Swaps across an antibody interface on a bacterial short-chain dehydrogenase

The surface covered by the binder has three parts: a helix with a greasy face, a neighbouring strand that offers its backbone as well as its side chains, and a loop rich in large residues, among them a tryptophan and a tyrosine. It belongs to a bacterial short-chain dehydrogenase, one of a large family of enzymes that use nicotinamide cofactors; the sequence studied may be only one domain of the protein. The binder was an antibody Fv, a heavy and a light variable domain. No laboratory test was made: the structures and the effects on binding described here were all computed by a model.

Target sequence: MKLKDKVAVITGSSKGIGAGIAKEYAKEGAKVVVNYASSKESADRVVAEITRNGGTAIAVQADISKIADIKRLFEEVNKAYGKLDILVNNASVWRYEMLAD

Starting binder, heavy chain then light chain: VH: EVQLVESGGGLVQPGGSLRLSCATSGYTISDYDHHWMRQAPGKGLEWVAGISTSSGGTSYADSVKGRFTISVDKSKNTLYLQMNSLRAEDTAVYYCARVVPPGGIVIRDNTDVWGQGTLVTVSS VL: DIQMTQSPSSLSASVGDRVTITCRASQDVGYLFNWYQQKPGKAPKLLIYYLFLLASGVPSRFSGSGSGTDYTLTISSLQPEDFATYYCQQALDLPLTFGAGTKVEIK

Computed backbone of the complex, before any changes:
Amino acid sequence: MKLKDKVAVITGSSKGIGAGIAKEYAKEGAKVVVNYASSKESADRVVAEITRNGGTAIAVQADISKIADIKRLFEEVNKAYGKLDILVNNASVWRYEMLAD
Amino acid sequence: EVQLVESGGGLVQPGGSLRLSCATSGYTISDYDHHWMRQAPGKGLEWVAGISTSSGGTSYADSVKGRFTISVDKSKNTLYLQMNSLRAEDTAVYYCARVVPPGGIVIRDNTDVWGQGTLVTVSS
Amino acid sequence: DIQMTQSPSSLSASVGDRVTITCRASQDVGYLFNWYQQKPGKAPKLLIYYLFLLASGVPSRFSGSGSGTDYTLTISSLQPEDFATYYCQQALDLPLTFGAGTKVEIK
Repeated sequence: MKLKDKVAVITGSSKGIGAGIAKEYAKEGAKVVVNYASSKESADRVVAEITRNGGTAIAVQADISKIADIKRLFEEVNKAYGKLDILVNNASVWRYEMLAD
Repeated sequence: EVQLVESGGGLVQPGGSLRLSCATSGYTISDYDHHWMRQAPGKGLEWVAGISTSSGGTSYADSVKGRFTISVDKSKNTLYLQMNSLRAEDTAVYYCARVVPPGGIVIRDNTDVWGQGTLVTVSS
Repeated sequence: DIQMTQSPSSLSASVGDRVTITCRASQDVGYLFNWYQQKPGKAPKLLIYYLFLLASGVPSRFSGSGSGTDYTLTISSLQPEDFATYYCQQALDLPLTFGAGTKVEIK
């Protein structure tokens, strides 16, 4: 298990690519926080799949566009797992330009 | 141990050229974005240029666009800044940095790491 | 470009003091916000990333906070090794931009 005893937060992980990362990290031994803004039911399904397969996960509601929610998210992670080792930020990236410029 | 070491700074006349190098070690250069920052004597920090590991794309501050070129040689683990048409206002300590973009993976240790800097003085 | 207005430009404080440094962004950058520490003759060193998270080796007396476009670095009990210049930096968009810096000096 490559991530045994690591604590990972994956933002926006109730669906899509983020959910895939959360499940993969849990399979590798990480304790996972599944973050969702509004889709609690989807987040709960991801957590259930992880825990059914012997992994560790919780779901935490947070709108990552809001500073107060991010603060609470990090506090919830510390309360649940005592640390934060990995943050996968499923967010916008910096805009670069290709060679034409 | 993660290290970035800048070299190639020195005294150059206005209108001249200089190539800065940033030797990297202790990590896989292609896993991160890399940026150049600078600091004029007694002044604050300014972002100069960046290169993406995933796309190979580049970005430049307006003050250097068209004059400076950022590049990477992955086989040598070395980042470069080619500086042409230098001006007095380009006088600064230049830092290279390994950086994690917003959509990247942040690991508790060693998120953004800067080199120690190399001084470029542009003076008549 | 996102402008970062940092204040104060300098302050004098005693060991043990609570120190607060502020930075205002010209737009909401959320938690994509960092603090750097720089000692004379040295490179800047990341202190706080993602607004709240301490970089490796940074003591717990440092903390970050934000509300709206206003961001704050707090040192709860200033220590001799904390005399340095501090810079805020937004990480939302290129060009990355920094505050002008706050020099913290011993009183």

Binder residues carry the prefix H: or L: and are numbered sequentially along each chain, not by an antibody scheme; residues without a prefix are the target's. In the starting design, the second light-chain loop lay over the helix, with L:Phe52 against Ile67, Ile70, Lys71 and Phe74. The third heavy-chain loop ran beside the strand, where H:Gly104, H:Val106 and H:Arg108 made backbone-to-backbone hydrogen bonds with Asn89, Leu87 and Asp85. The remaining loops gathered around Trp94, Tyr96, Glu97 and Met98. Each design below was built from the best design so far and compared with it.

The first design, H:Gly103Tyr/L:Tyr31Asn, was predicted to behave as a badly compromised binder, and the starting design stood. H:Gly103 had touched the target only lightly, near Asn89 and Val93, while L:Tyr31 had rested on Ile70 and hydrogen-bonded to Asn89. The model found no reliable placement for the new pair. Asparagine is smaller than tyrosine and has no aromatic ring, so it may have covered Ile70 poorly, but the two swaps were not separated.

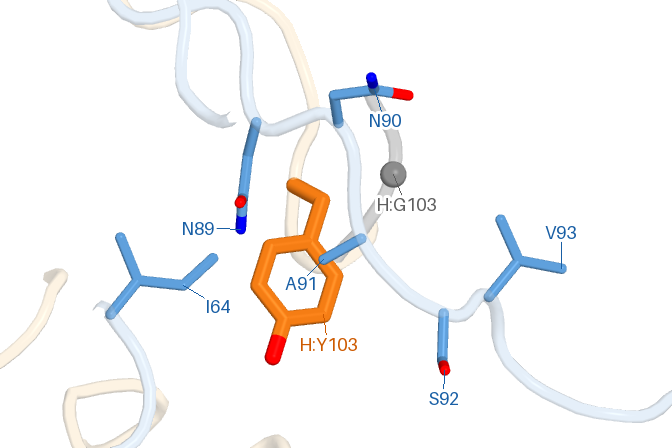
Close-up of H:Gly103Tyr laid onto the earlier design's pose, with the old side chain gray, the new one orange and target residues including Asn89, Ser92 and Val93 blue. Throughout, dashed lines are the polar contacts of just the one model drawn; a bond that most other predictions lack is treated as absent in the text.

L:Phe52Tyr/L:Leu94His probably impaired binding, and the predicted loss was large; it was not carried forward. L:Phe52 had covered the greasy helix face, and L:Leu94 had sat against Trp94 and Tyr96. Once more the modelled complex could not be placed with confidence. Both swaps brought polar groups into largely hydrophobic contacts, a likely cost, though the share of each is unknown.

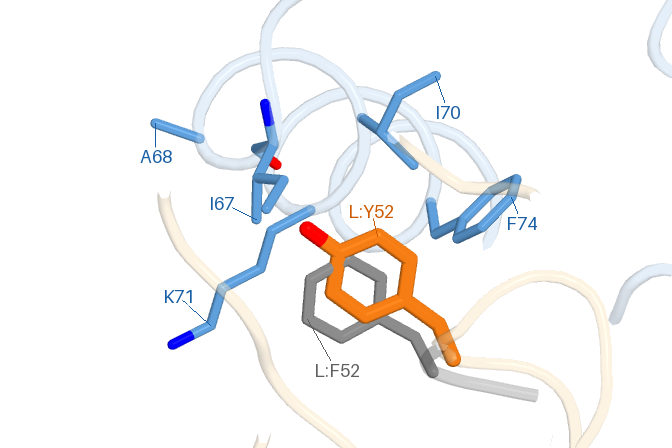
Close-up of L:Phe52Tyr laid onto the earlier design's pose, with the target's Ile67, Ile70, Lys71 and Phe74.

Next to the best design so far, the H:Pro101Val design was predicted to bind the target worse, and it was dropped. Proline had lain against Trp94 from the third heavy-chain loop, and valine did the same. The contacts therefore do not explain the loss. Proline's ring does stiffen the backbone, which valine cannot do, and that may have mattered.

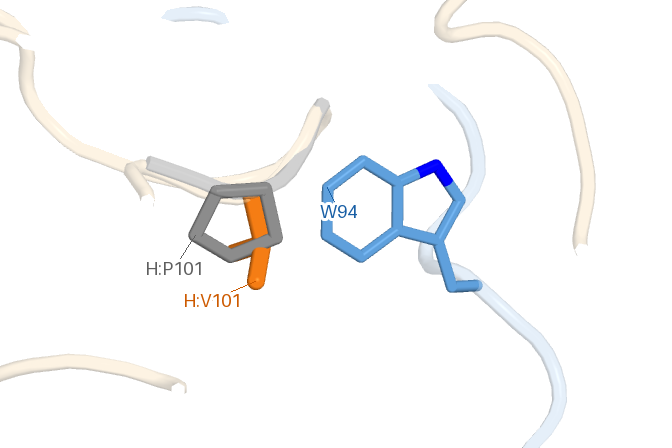
Close-up of H:Pro101Val beside the target's Trp94.

Within the binder, the H:Gly57Phe/H:Thr58Ile change was predicted to decrease affinity for the target greatly, so the starting design remained the reference. In the second heavy-chain loop, H:Gly57 had brushed Tyr96, Glu97 and Met98, and H:Thr58 had bonded to Glu97 backbone to backbone. No dependable pose emerged for the pair. Phenylalanine is far bulkier than glycine and may not have fitted so close to the target, but the pair leaves the blame undivided.

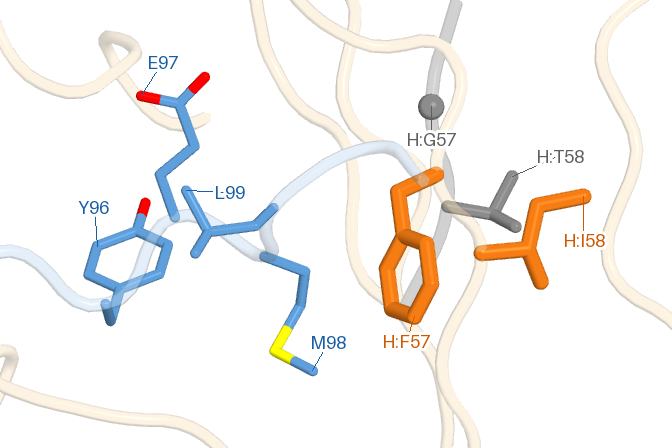
Close-up of H:Gly57Phe/H:Thr58Ile, with the target's Tyr96, Glu97, Met98 and Leu99.

The L:Ala91Ile/L:Leu92Lys design was predicted to behave as an improved binder and became the best design so far. Both residues lie in the third light-chain loop. The backbone of residue L:91 hydrogen-bonded to Trp94 before and after, and residue L:92 stayed in only light contact with the same tryptophan. These contacts do not account for the gain. Isoleucine is larger and greasier than alanine and may have filled space better, but the lysine came with it.

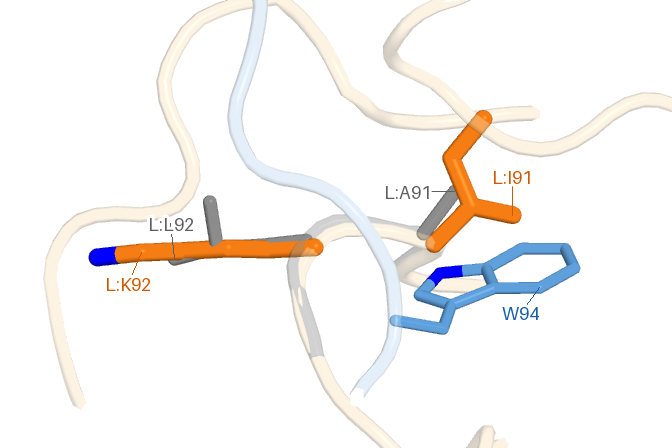
Close-up of L:Ala91Ile/L:Leu92Lys near the target's Trp94.

H:Val106Leu/L:Ile91Arg probably impaired binding, according to the prediction, and the previous design was kept. H:Leu106 held the backbone bond to Leu87 and added side-chain contact with it, while L:Arg91 kept the backbone bond to Trp94. On paper nothing was lost. Putting a charged arginine where a greasy isoleucine had been may have carried a cost, though the leucine could equally be responsible.

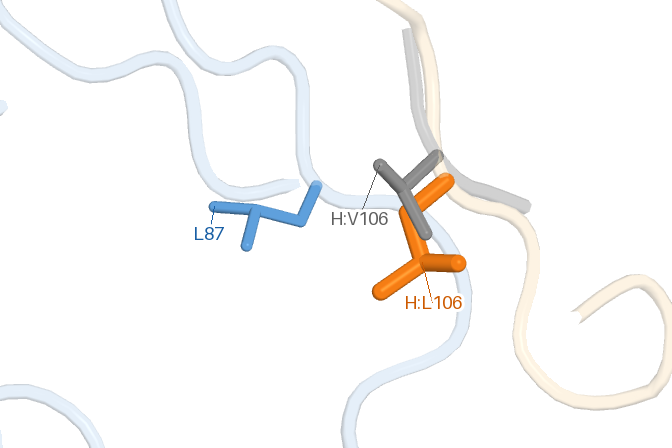
Close-up of H:Val106Leu with the target's Leu87.

Next to the best design so far, the L:Phe52Gly design was predicted to bind the target far worse, and it was rejected. The phenylalanine had touched Ile67, Ile70, Lys71 and Phe74; glycine kept no lasting contact with any of them. This swap stood alone, so the inference is fairly direct: without a side chain, the position could no longer cover the helix's hydrophobic face.

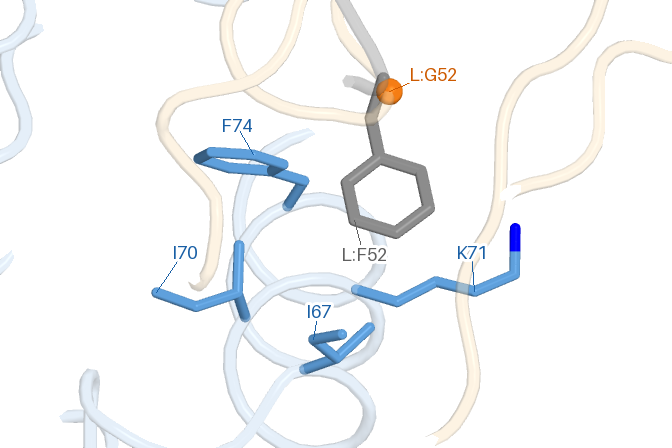
Close-up of L:Phe52Gly, with the target's Ile67, Ile70, Lys71 and Phe74.

Within the binder, the H:Asp112Ser change was predicted to increase affinity for the target, and it was carried forward. This residue, near the end of the third heavy-chain loop, had no steady contact with the target in either form. Elsewhere the model even lost a hydrogen bond from H:His35 to Tyr96 and the contact of L:Leu32 with Ala91. The interface offers no explanation; removing a negative charge may have acted indirectly, through the binder itself.

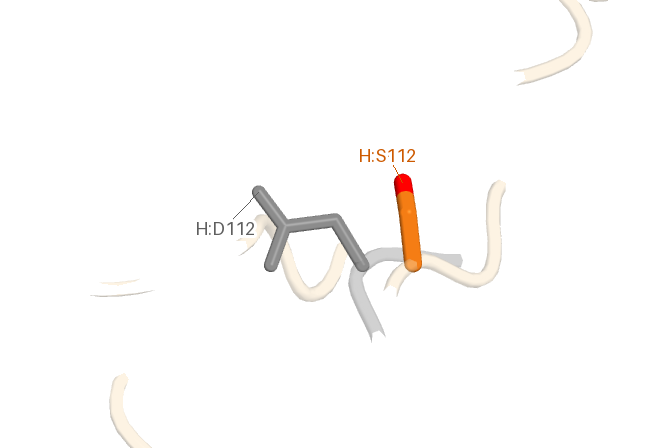
Close-up of H:Asp112Ser, where no target residue is close enough to be drawn.

The H:Pro101Thr/H:Arg108Lys design was predicted to behave as a compromised binder and was not kept. H:Thr101 still lay against Trp94. H:Lys108 preserved the backbone bond and the side-chain contact with Asp85 but not arginine's salt bridge, and L:Tyr50 gained contact with Phe74. The missing salt bridge is one possible cost, yet proline had also been replaced, at a position where valine alone had already been unfavorable.

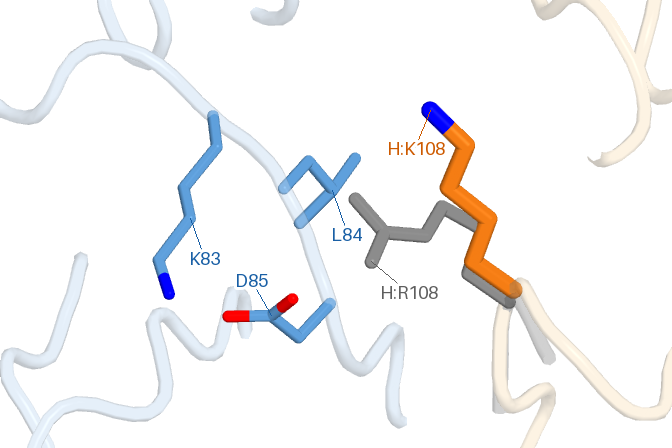
Close-up of H:Arg108Lys, with the target's Lys83, Leu84 and Asp85.

H:Ser52Ala/H:Gly103Tyr probably made no difference to binding in the model's estimate, and the best design so far stayed in place. H:Ala52 rested on Tyr96 as serine had. H:Gly103 gave up a backbone-to-backbone bond with Ser92, while its tyrosine replacement met Val93. H:Pro102 gained backbone bonds with Ala91 and Ser92, and L:Tyr31 now touched Ala91. Gains and losses seem to have roughly cancelled. Tyrosine at H:103 was thus tolerated here, which makes L:Tyr31Asn the likelier culprit in the first design, although the backgrounds differed.

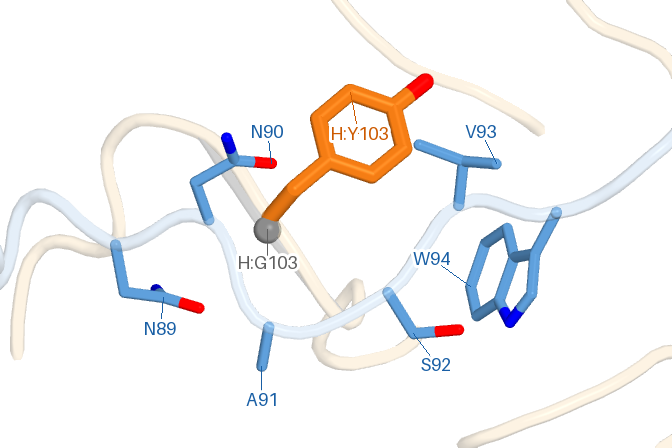
Close-up of H:Gly103Tyr, with target residues including Asn89, Ser92, Val93 and Trp94.

Next to the best design so far, the L:Phe52Glu/L:Asp93Leu design was predicted to bind the target far worse, so it was abandoned. L:Glu52 kept only Phe74 of the four helix residues, while L:Leu93 found Val93. The whole binder shifted: H:His35, L:Leu32 and L:Tyr50 gained contacts with Tyr96, Ala91 and Asn89, but H:Gly104 lost its backbone bond to Asn89, and H:Arg108 lost its backbone bond and packing at Asp85. A charged glutamate is probably a poor stand-in for an aromatic ring on this greasy face, though the second swap may have contributed.

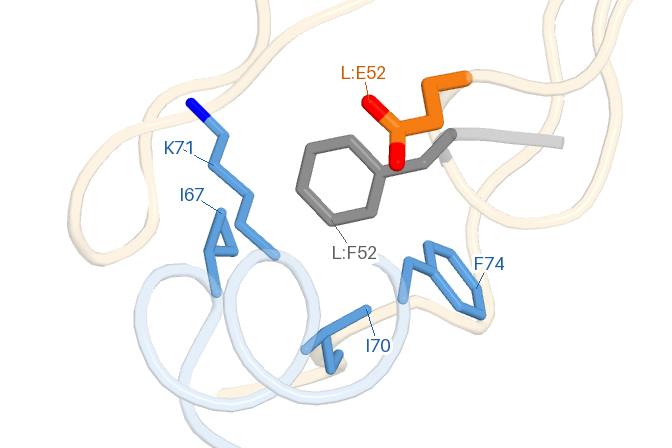
Close-up of L:Phe52Glu, with the target's Ile67, Ile70, Lys71 and Phe74.

Within the binder, the H:Val106Arg change was predicted to decrease affinity for the target severely, and the earlier design was retained. Valine's backbone bond to Leu87 vanished, and arginine only grazed Asp85. The neighbouring bond between H:Gly104 and Asn89 went too, while H:Ile107 picked up Leu84 and Leu87. A long, charged side chain was probably hard to accommodate here without disturbing the backbone bonds.

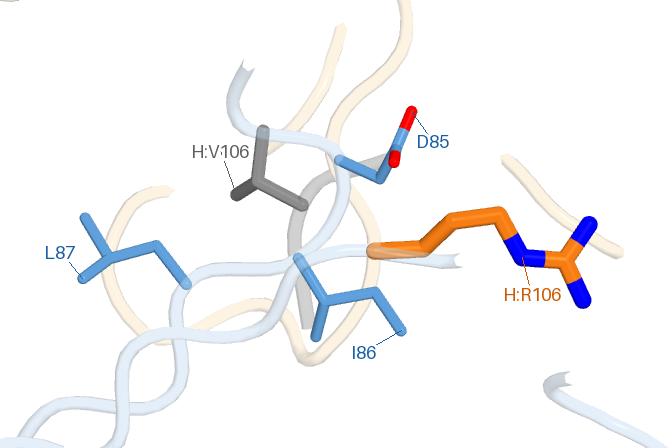
Close-up of H:Val106Arg, with the target's Asp85, Ile86 and Leu87.

The H:Ser55Gln/H:Ile105Phe design was predicted to behave as a compromised binder and went no further. H:Gln55 made the same light contact with Met98 as serine. H:Phe105 stayed against Val88 and reached Tyr25 as well. The added contact did not bring a predicted gain; the larger ring may have fitted less comfortably, but the contacts do not show this, and the glutamine cannot be excluded.

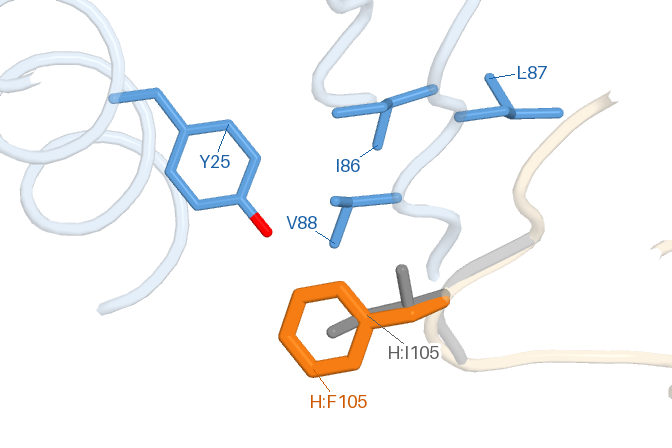
Close-up of H:Ile105Phe, with the target's Tyr25, Ile86, Leu87 and Val88.

H:Arg108His/H:Asn110Asp probably improved binding, as the model predicted it, and this became the best design so far. H:His108 kept the backbone bond and contact with Asp85 but gave up the salt bridge. H:Asp110, like the asparagine before it, had no steady contact with the target. H:Ile107 now met Ile86, and L:Tyr50 met Phe74. The salt bridge was evidently not essential in the model, so its absence alone is a weak explanation for the earlier lysine design. Which of the two swaps helped is unknown.

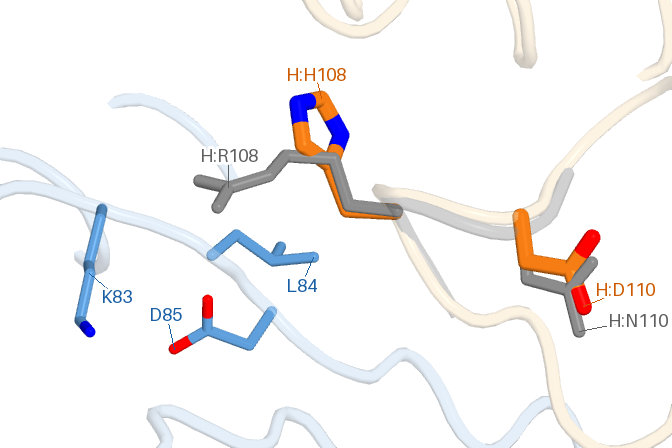
Close-up of H:Arg108His/H:Asn110Asp, with the target's Lys83, Leu84 and Asp85.

Next to the best design so far, the H:Gly104Tyr design was predicted to bind the target far worse, and it was discarded. The glycine's backbone bond to Asn89 passed to H:Gly103, and the bond to Leu87 passed from H:Val106 to H:Ile105. The tyrosine covered Ile86 and Val88, but H:Ile105 lost Val88 and H:Ile107 lost Ile86; H:His35 regained its bond to Tyr96. Glycine has no side chain, and there was probably no room for a large one without displacing the loop.

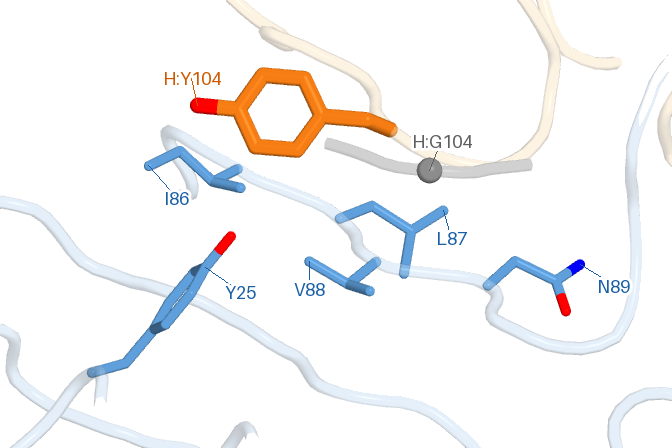
Close-up of H:Gly104Tyr, with the target's Tyr25, Ile86, Leu87, Val88 and Asn89.

Within the binder, the H:Ser52Leu/H:Thr58Val change was not predicted to alter affinity for the target, and the existing design was kept. H:Leu52 rested on Tyr96 just as serine had, and H:Val58 preserved the backbone-to-backbone bond with Glu97. Since that bond does not use the side chain, it is unsurprising that valine could keep it.

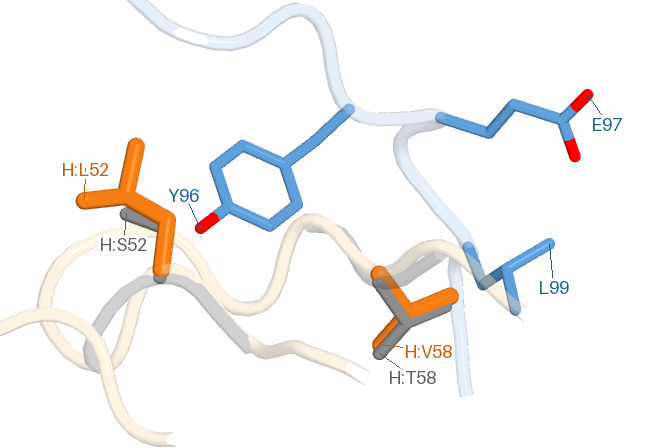
Close-up of H:Ser52Leu/H:Thr58Val, with the target's Tyr96, Glu97 and Leu99.

The H:Thr58His/H:Ile105Trp design was predicted to behave as a severely compromised binder, and it was put aside. H:His58 kept the bond to Glu97 and added Leu99. H:Trp105, however, lost Val88 and only skimmed Leu87. H:Asp33, H:Pro102 and H:Ile107 lost contacts with Trp94, Val93 and Ile86, though H:His35 bonded to Tyr96 again. Tryptophan was probably too large for isoleucine's place, although the histidine was not tested separately.

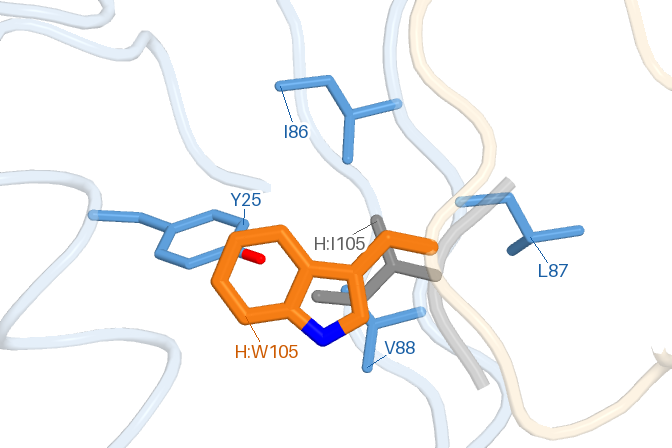
Close-up of H:Ile105Trp, with the target's Tyr25, Ile86, Leu87 and Val88.

H:His35Tyr/H:Pro102Lys probably impaired binding, with a large predicted loss, and the best design so far was unchanged. H:Tyr35 exchanged contact with Trp94 for a hydrogen bond to Tyr96. H:Lys102 formed a salt bridge with Glu97 and touched Trp94 and Tyr96, but proline's backbone bond to Asn89 and its contacts with Ser92 and Val93 were gone. The binder moved, bringing H:Asp33, H:Ser52 and H:Ser55 to Met98 while H:Asp33 left Trp94 and Tyr96. The new charge pair apparently did not repay what was lost, though the swaps cannot be told apart.

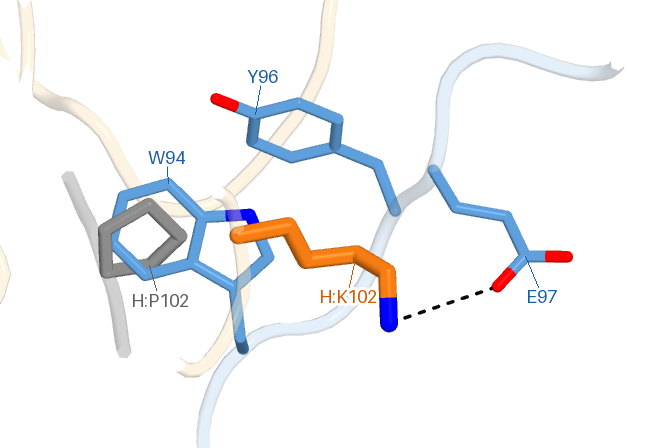
Close-up of H:Pro102Lys, with the old binder laid onto the new pose and the target's Trp94, Tyr96 and Glu97.

That was the last design, and the overall best was therefore the one carrying L:Ala91Ile, L:Leu92Lys, H:Asp112Ser, H:Arg108His and H:Asn110Asp. It was predicted to bind far better than the starting design, with a confidently modelled interface.

Final binder, heavy chain then light chain: VH: EVQLVESGGGLVQPGGSLRLSCATSGYTISDYDHHWMRQAPGKGLEWVAGISTSSGGTSYADSVKGRFTISVDKSKNTLYLQMNSLRAEDTAVYYCARVVPPGGIVIHDDTSVWGQGTLVTVSS VL: DIQMTQSPSSLSASVGDRVTITCRASQDVGYLFNWYQQKPGKAPKLLIYYLFLLASGVPSRFSGSGSGTDYTLTISSLQPEDFATYYCQQIKDLPLTFGAGTKVEIK

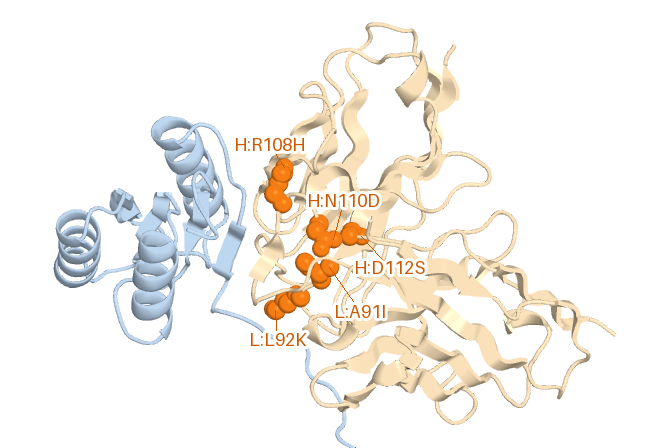
The whole final complex, with the target pale blue, the binder pale orange and the side chains that differ from the start shown as orange spheres.

Taken together, the predictions favor a binder that sets an aromatic, uncharged side chain on the helix. L:Phe52 carries that contact: glycine alone was very costly, and the designs with tyrosine or glutamate also fared far worse, each alongside another swap. L:Tyr31 and L:Leu94 also look worth keeping, on the weaker evidence of one paired design each.

Along the strand, the predictions favor a heavy-chain loop whose backbone stays close to the target. H:104 needs glycine, since tyrosine alone was very damaging. H:106 favors a modest hydrophobic residue such as valine; arginine alone was severe, and leucine appeared only in a weaker pair. Isoleucine seems to suit H:105 better than larger aromatics, though both of those came in pairs. At H:108, histidine was compatible with a gain, so a salt bridge to Asp85 is not required.

Around Trp94, proline at H:101 is favored over valine, and probably over threonine; H:Pro102 also seems best left alone. Isoleucine at L:91 belonged to an improving pair and arginine to a worsening one, which hints at a hydrophobic preference. H:52 and H:58 appear more forgiving: alanine or leucine at the first and valine at the second appeared in neutral designs. Serine at H:112 helped without touching the target, a reminder that useful swaps can lie outside the interface.

What the predictions advise against is bulk or charge where the loop lies close to the strand, and trusting any single new contact. The H:His35 bond to Tyr96 returned in several designs that fared far worse, and a new salt bridge to Glu97 accompanied another large predicted loss.